# Designing an antibody against a FeoA-like domain

An arginine on a strand of the target sits amid the antibody's loops, its side chain paired with acidic residues and its backbone hydrogen-bonded to the light chain. The target is a ferrous iron transporter FeoA-like domain-containing protein from Gammaproteobacteria, and the binder is an antibody Fv.

Target sequence: MRLAQCQNGQIAQITHLDGDVNMKMRLVNLGFHTNSVVELIMSRGNNLVVTVDGSRFALDKDIAELISVERLA

Starting design: VH: QVQLVQSGAEVKKPGASVKVSCKASGYTSIYSLFHWVRQAPGQGLEWMGNISLFSGNTKYAPRLQDRVTMTRDTSTSTVYMELSSLRSEDTAVYYCARNEHSSPGFAYWGQGTTVTVSS VL: DVVMTQSPLSLPVTLGQPASISCKSSQSPPDMMMVVDVNWFQQRPGQSPRRLIYEDSNRASGVPDRFSGSGSGTDFTLKISRVEAEDVGVYYCMQNLGNLWTFGQGTRLEIK

This is the structural model for those sequences.
């Protein structure tokens, strides 16, 4: 599933990143690695607030669509 | 309620290593992030690093990365911090702290473990 | 290297008067997606630290409403509207930037 389809409070693990090389590198440099644990904090309109290994990020939904996850809880 | 219970006080000689444990009880998520923070006598708080209980991923403060190792045991909800090549300036109270679900801050703190390094 | 600079380092206050503690980060976030949260902690004598403020302005559970946090970018402030005797202690700000967690050097609040 995509990160953008997660519900508030859902915990998931990153399985795959899509997008071009520059976007993938940007996401990896911010901590969005394969197997990283992500929590969806809030989804409002076109924006998501998430945590990745304790760090908070505000993502555009278009960017969140590049992040594939597996539900953990 | 979450409780973080740390191992007892340690007295070490320079050059030795110390390993401090922190056991979480009560409501404990395996997705928790645990931090280690130390405080030398009369000094401020120094972040040492963190470890994810689930993934085992670690991040260490650059000043300490050559001497600190953090590990975990998911079956007992316990994290460990080991500091090697001890010096007198490593004398401090060592705290573990844990995030709250949906809050990345240091919501829960252990009681502290005093480590004294003396000849 | 991120440095969090607090001022003042020593804050003598008359009971019932307001107090204000400043915290400045040496760096802005390198990416606009990164959310920089400042937390404020209180350490009473002989105790473990406790969280007062998280995510810049949210009071932790059980923290009186006389405590408030504000700020953005690199400049953050903790305010106490009316200092009480139990507020004596050391106050720390903390920032997470790039999964490196940095405490300020502390501000000692004392009653004069």

That arginine is Arg56. Binder residues are marked heavy or light, unmarked residues belong to the target, and numbering runs sequentially along each chain. Every structure and effect on binding here is computed, not measured. Each variant is built on and compared with the working design, meaning the best one so far.

1. The swap light p.Asn96Tyr, in CDR-L3, is predicted to make the binder associate far less readily. The asparagine hydrogen-bonds to Ser55 and the Gly54 backbone, while the variant has no reliable bound structure. A bulky ring probably cannot replace a small amide here. The starting design stays.

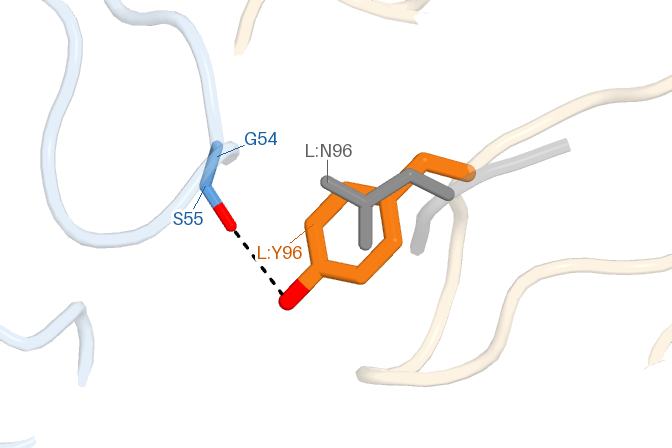
Light p.Asn96Tyr beside Gly54 and Ser55, with the old side chain gray, the new one orange and target residues blue. Dashes in these pictures mark polar contacts in a single prediction; the text follows the consensus of the predictions, so the two can differ.

2. With heavy p.Leu33Arg in CDR-H1 and light p.Asp37Pro in CDR-L1, the binder is expected to bind far less tightly. The leucine grazes Asp53 and Gly54, and the aspartate forms a salt bridge with Arg56. No convincing complex emerges after the swaps. Losing that bridge is a plausible cause, but either swap could be responsible, and both are dropped.

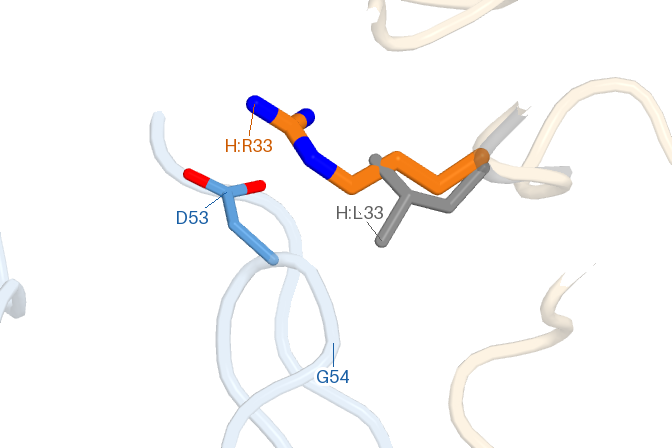
Heavy p.Leu33Arg near Asp53 and Gly54, with the variant laid onto the earlier design's pose.

3. Combining light p.Met34Phe in CDR-L1 with light p.Glu55Leu in CDR-L2 yields a much weaker predicted grip. The methionine rests on Phe57 and the glutamate forms a salt bridge with Arg56, but the variant's placement is uncertain. Leucine cannot balance the arginine's charge, and the new ring may crowd Phe57. Neither swap is kept.

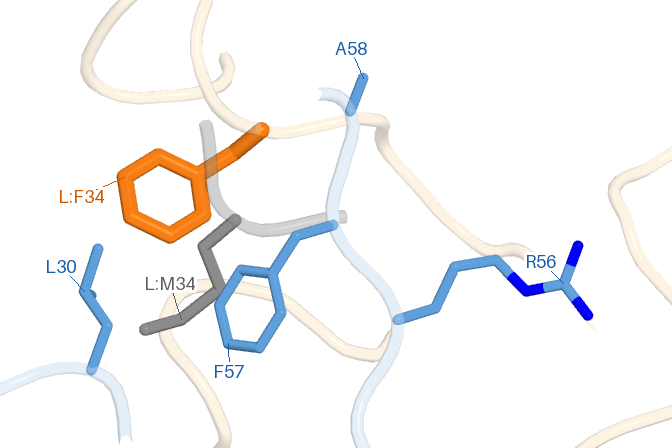
Light p.Met34Phe with Leu30, Arg56, Phe57 and Ala58.

4. The heavy p.His101Asn variant, altered in CDR-H3, is predicted to associate about as readily as the working design. Histidine lies against Ile11 and hydrogen-bonds to Glu39, whereas asparagine only brushes Glu39. Those contacts seem to contribute little. The histidine stays.

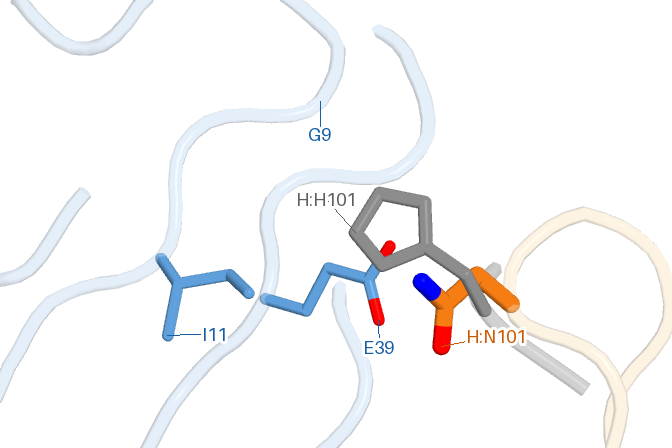
Heavy p.His101Asn near Gly9, Ile11 and Glu39.

5. With light p.Val35Ile in CDR-L1, the binder is expected to bind more tightly. Isoleucine keeps the backbone hydrogen bond to Arg56 and the packing along Arg56, Phe57 and Ala58, and also reaches Val49. Its extra carbon probably fills spare hydrophobic space. Although heavy Phe54 loses touch with Val37, this becomes the working design.

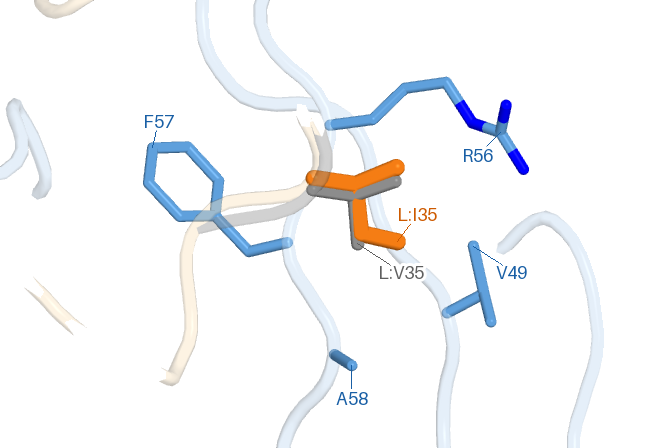
Light p.Val35Ile with Val49, Arg56, Phe57 and Ala58.

6. The CDR-L1 swap light p.Asp31Glu yields a binder predicted to grip less firmly. Both acids form a salt bridge with Arg26 and touch Leu30 on a target helix. The longer one may nudge the loop, since light Met33 loses contact with Arg26. Heavy Phe54 regains Val37 and light Asn99 hydrogen-bonds to the Leu30 backbone, apparently without compensating. Aspartate stays.

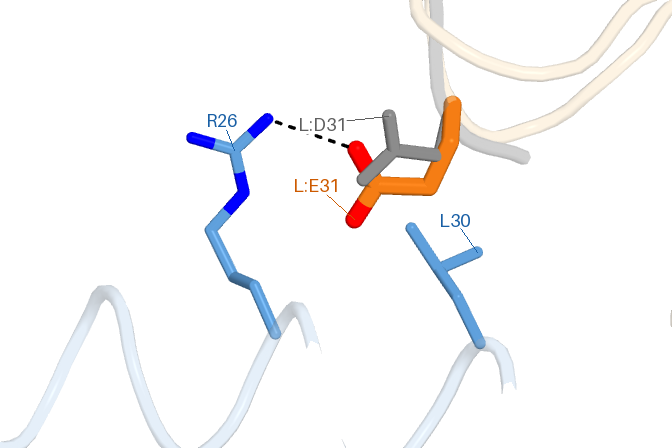
Light p.Asp31Glu beside Arg26 and Leu30.

7. Carrying heavy p.Tyr31Phe in CDR-H1, the binder is modelled to associate about as readily. The ring still covers Ile11 and Leu72 and now meets Ala73, but loses its hydrogen bond to the Leu72 backbone. The hydroxyl appears dispensable, though the working design keeps it.

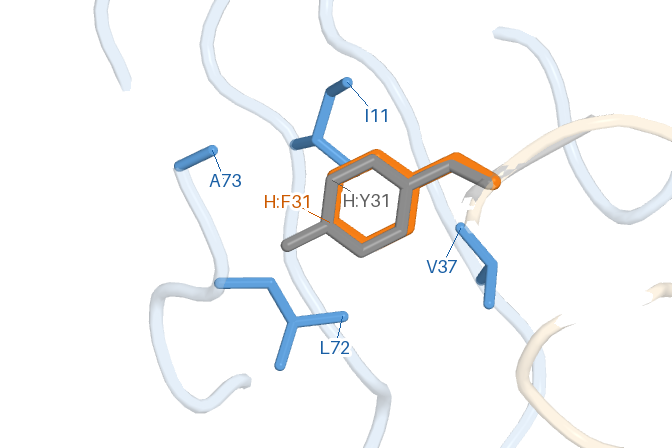
Heavy p.Tyr31Phe with Ile11, Val37, Leu72 and Ala73.

8. With heavy p.Tyr31Leu and heavy p.Ser55Arg, binding is expected to be about as tight. Leucine keeps Ile11 but trades Leu72 for Glu39. In CDR-H2, where serine skims Asn35, arginine lies on Val37 and forms a salt bridge with Asp53. Heavy Ile30 gains Ile11, while other heavy-chain contacts with Asp53, Leu72 and Glu39 lapse. Gains and losses may cancel, and neither swap is kept.

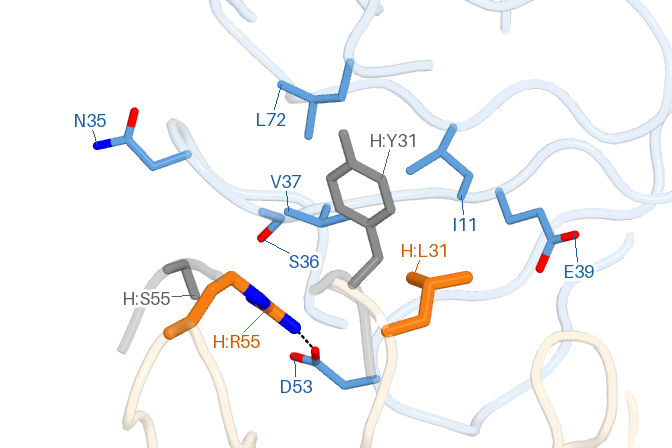
Heavy p.Tyr31Leu and heavy p.Ser55Arg with Ile11, Asn35, Val37, Glu39, Asp53 and Leu72.

9. Introducing light p.Asp31Tyr yields a far weaker predicted grip. Aspartate pairs with Arg26 and touches Leu30, while the tyrosine variant cannot be placed reliably. Taken with the glutamate result, this suggests that the position needs both negative charge and a short side chain. Aspartate stays.

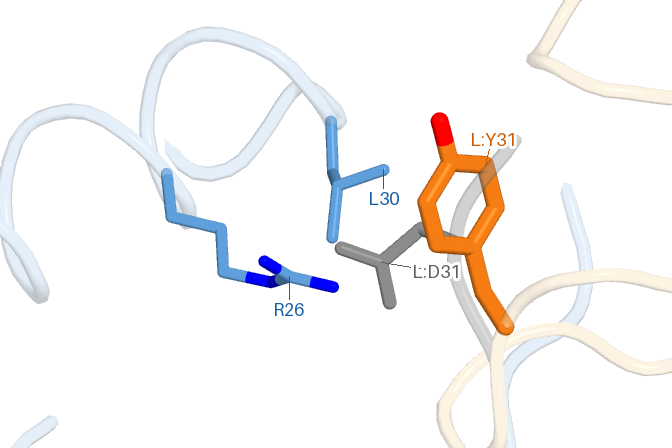
Light p.Asp31Tyr beside Arg26 and Leu30.

10. The variant combining light p.Met34Glu with light p.Asn99Gly is predicted to associate more readily. Glutamate keeps methionine's contact with Phe57 but not Leu30. In CDR-L3, glycine gives up a hydrogen bond to Ser55 and only grazes it, and elsewhere heavy Leu33 eases off Asp53. These losses do not explain the gain, and neither swap can be credited alone. Both join the working design.

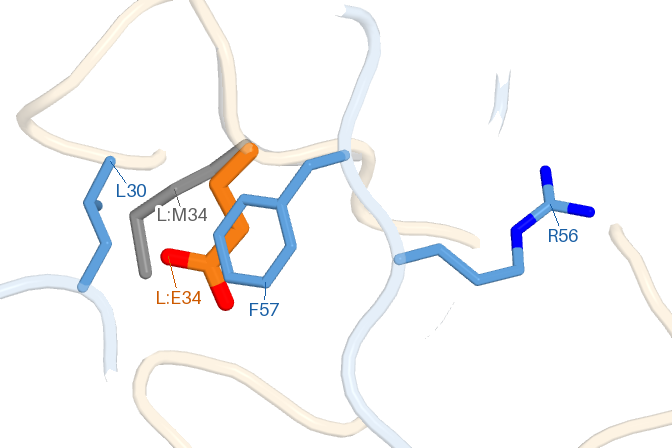
Light p.Met34Glu with Leu30, Arg56 and Phe57.

11. With heavy p.Ser55Asn, the binder is expected to bind about as tightly. Serine skims Asn35 and Val37, while asparagine hydrogen-bonds to the Asn35 backbone. Heavy-chain packing grows at Asp53 and Val37, but heavy His101 leaves Ile11. The new bond may merely replace one to water. Serine stays.

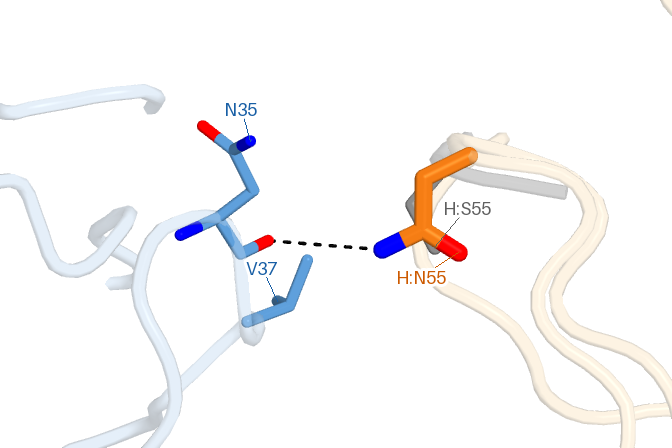
Heavy p.Ser55Asn near Asn35 and Val37.

12. The swap heavy p.Leu33Val yields a binder predicted to grip less firmly. Valine settles against Asp53, which leucine only brushes, and other residues gain contacts with Val37, Asp53 and Leu30. However, light Asn96 loses its hydrogen bond to the Gly54 backbone and light Trp101 lifts off Gly54, which may matter more. Leucine stays.

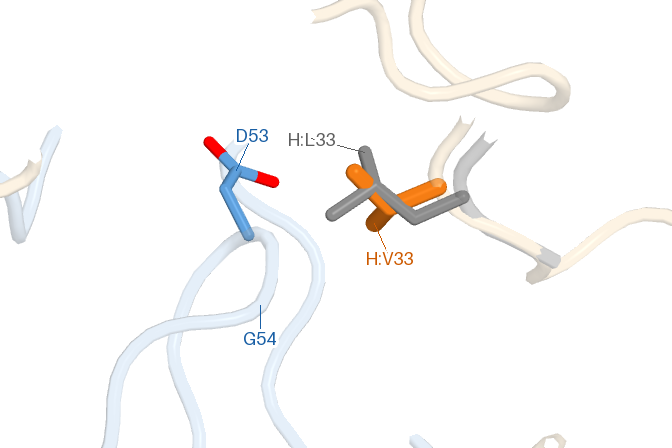
Heavy p.Leu33Val beside Asp53 and Gly54.

13. The heavy p.Ser102Arg variant, altered in CDR-H3, is predicted to associate about as readily. Serine hardly reaches Glu39 and Ile41, whereas arginine lies along Ile41 and hydrogen-bonds to its backbone. Meanwhile, heavy His101 loses its Ile11 packing and Glu39 hydrogen bond. This patch seems to accept either arrangement, and the swap is not kept.

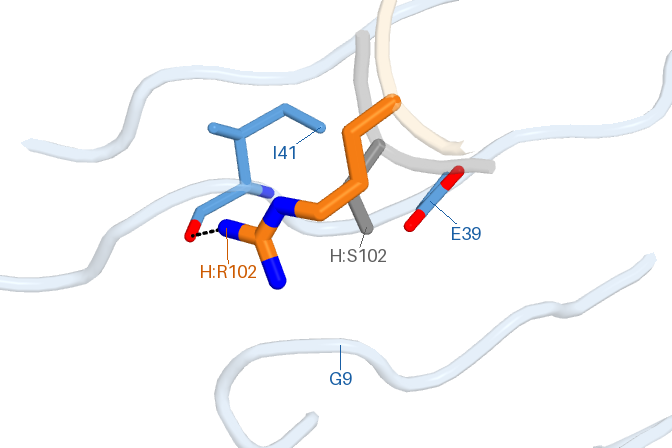
Heavy p.Ser102Arg with Gly9, Glu39 and Ile41.

14. With light p.Met32Pro in CDR-L1, the binder is expected to bind more tightly. Methionine makes no lasting target contact and proline only grazes Arg26, while heavy Pro104 gains Gly54. Direct contact explains little, but proline restricts the backbone and may hold the loop in a suitable shape. This becomes the working design.

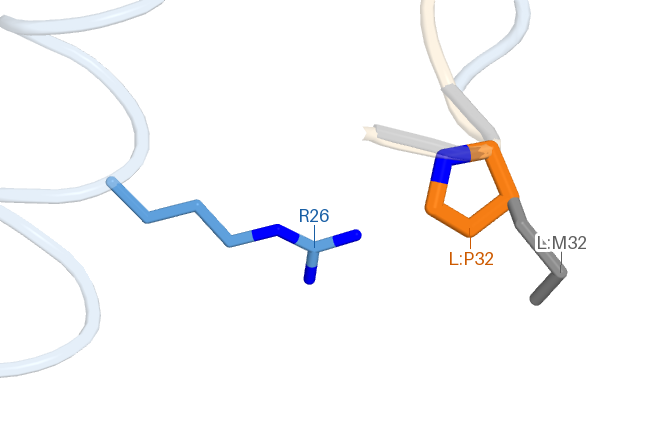
Light p.Met32Pro near Arg26.

15. Pairing heavy p.Ser102Tyr with light p.Met33Glu yields a much weaker predicted grip. Tyrosine loses serine's faint contacts. In CDR-L1, glutamate keeps the backbone hydrogen bond to Ala58 and forms a salt bridge with Arg26, but abandons methionine's packing against Arg26, Leu30, Leu59 and Ile63. Heavy Pro104 also leaves Gly54 and Arg56, and light Ile35 leaves Val49. Placing charge in a hydrophobic patch is the likely problem, though the swaps are not separated. Both are dropped.

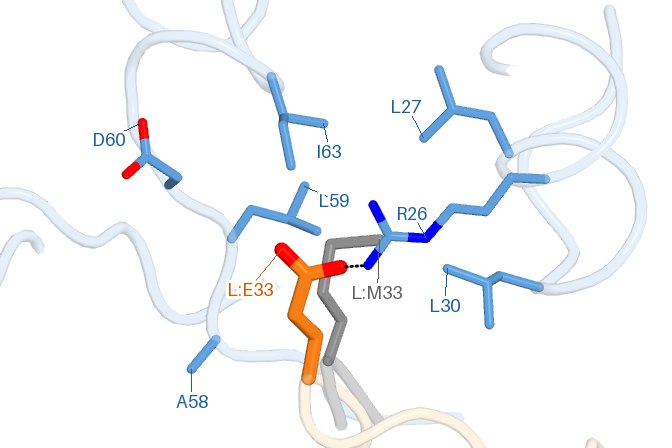
Light p.Met33Glu with Arg26, Leu27, Leu30, Ala58, Leu59 and Ile63.

16. The variant with light p.Pro32Arg and light p.Gly99Tyr is predicted to associate less readily. Arginine loses proline's glancing contact with Arg26. Where glycine skims Ser55, tyrosine presses against Leu30, Gly31, Asp53 and Ser55 and hydrogen-bonds to the Leu30 and Val52 backbones. Heavy Phe54 gains Val37, and heavy Tyr31 loses its Leu72 hydrogen bond. A looser loop or crowding could outweigh the added contacts. Neither swap is kept.

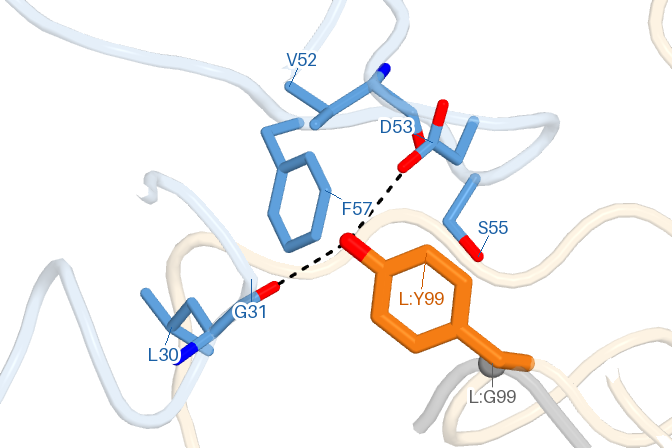
Light p.Gly99Tyr with Leu30, Gly31, Val52, Asp53, Ser55 and Phe57.

17. With heavy p.Tyr31Phe on the current working design, binding is again expected to be about as tight. Both rings cover Ile11, Leu72 and Ala73. The hydrogen bond to Leu72 disappears and heavy Phe54 gains Val37, so the hydroxyl still looks optional. Tyrosine stays.

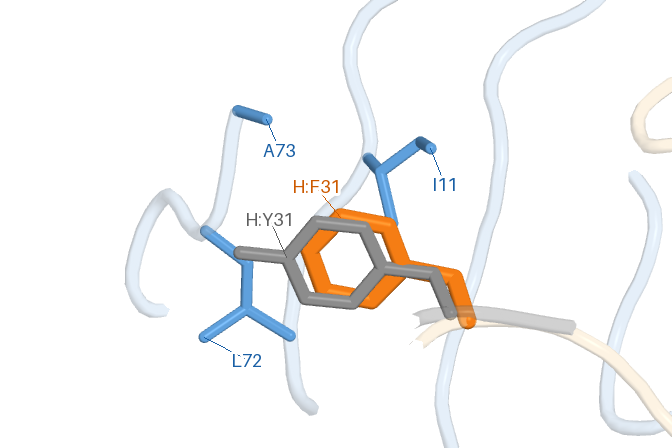
Heavy p.Tyr31Phe beside Ile11, Leu72 and Ala73.

The best design overall is variant 14, which carries the light-chain swaps p.Met32Pro, p.Met34Glu, p.Val35Ile and p.Asn99Gly. It is predicted to bind far more tightly than the starting design, with a confidently modelled interface.

Final design: VH: QVQLVQSGAEVKKPGASVKVSCKASGYTSIYSLFHWVRQAPGQGLEWMGNISLFSGNTKYAPRLQDRVTMTRDTSTSTVYMELSSLRSEDTAVYYCARNEHSSPGFAYWGQGTTVTVSS VL: DVVMTQSPLSLPVTLGQPASISCKSSQSPPDPMEIVDVNWFQQRPGQSPRRLIYEDSNRASGVPDRFSGSGSGTDFTLKISRVEAEDVGVYYCMQNLGGLWTFGQGTRLEIK

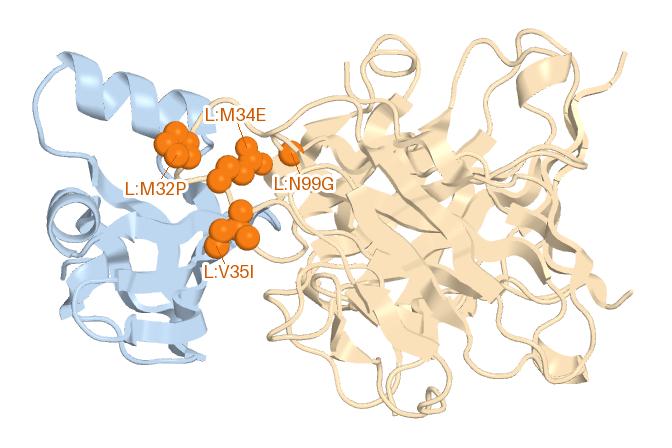
The whole final complex, with the target pale blue, the binder pale orange and side chains that differ from the start as orange spheres.

The predictions favor a binder anchored by CDR-L1, whose backbone pairs with Arg56 and Ala58. They favor hydrophobic side chains along that stretch: methionine at light 33 against Leu30, Leu59 and Ile63, and isoleucine at light 35 reaching Val49. Proline suits light 32, and a short acid at light 31 suits Arg26. Acids at light 37 and light 55 appear to suit Arg56, although they, like light 33, are changed only in paired swaps. Around Gly54 and Ser55, the predictions favor keeping light Asn96, heavy Leu33 and the packing of light Trp101. Light Glu34 and light Gly99 are supported only as a pair.

Heavy positions 31, 55, 101 and 102 accept some changes with little predicted effect. The changes to avoid are bulky rings at light 31 or light 96 and, probably, charge at light 33 or loss of the acids around Arg56. Added contacts alone do not ensure tighter predicted binding, especially when they disturb the light chain's fit.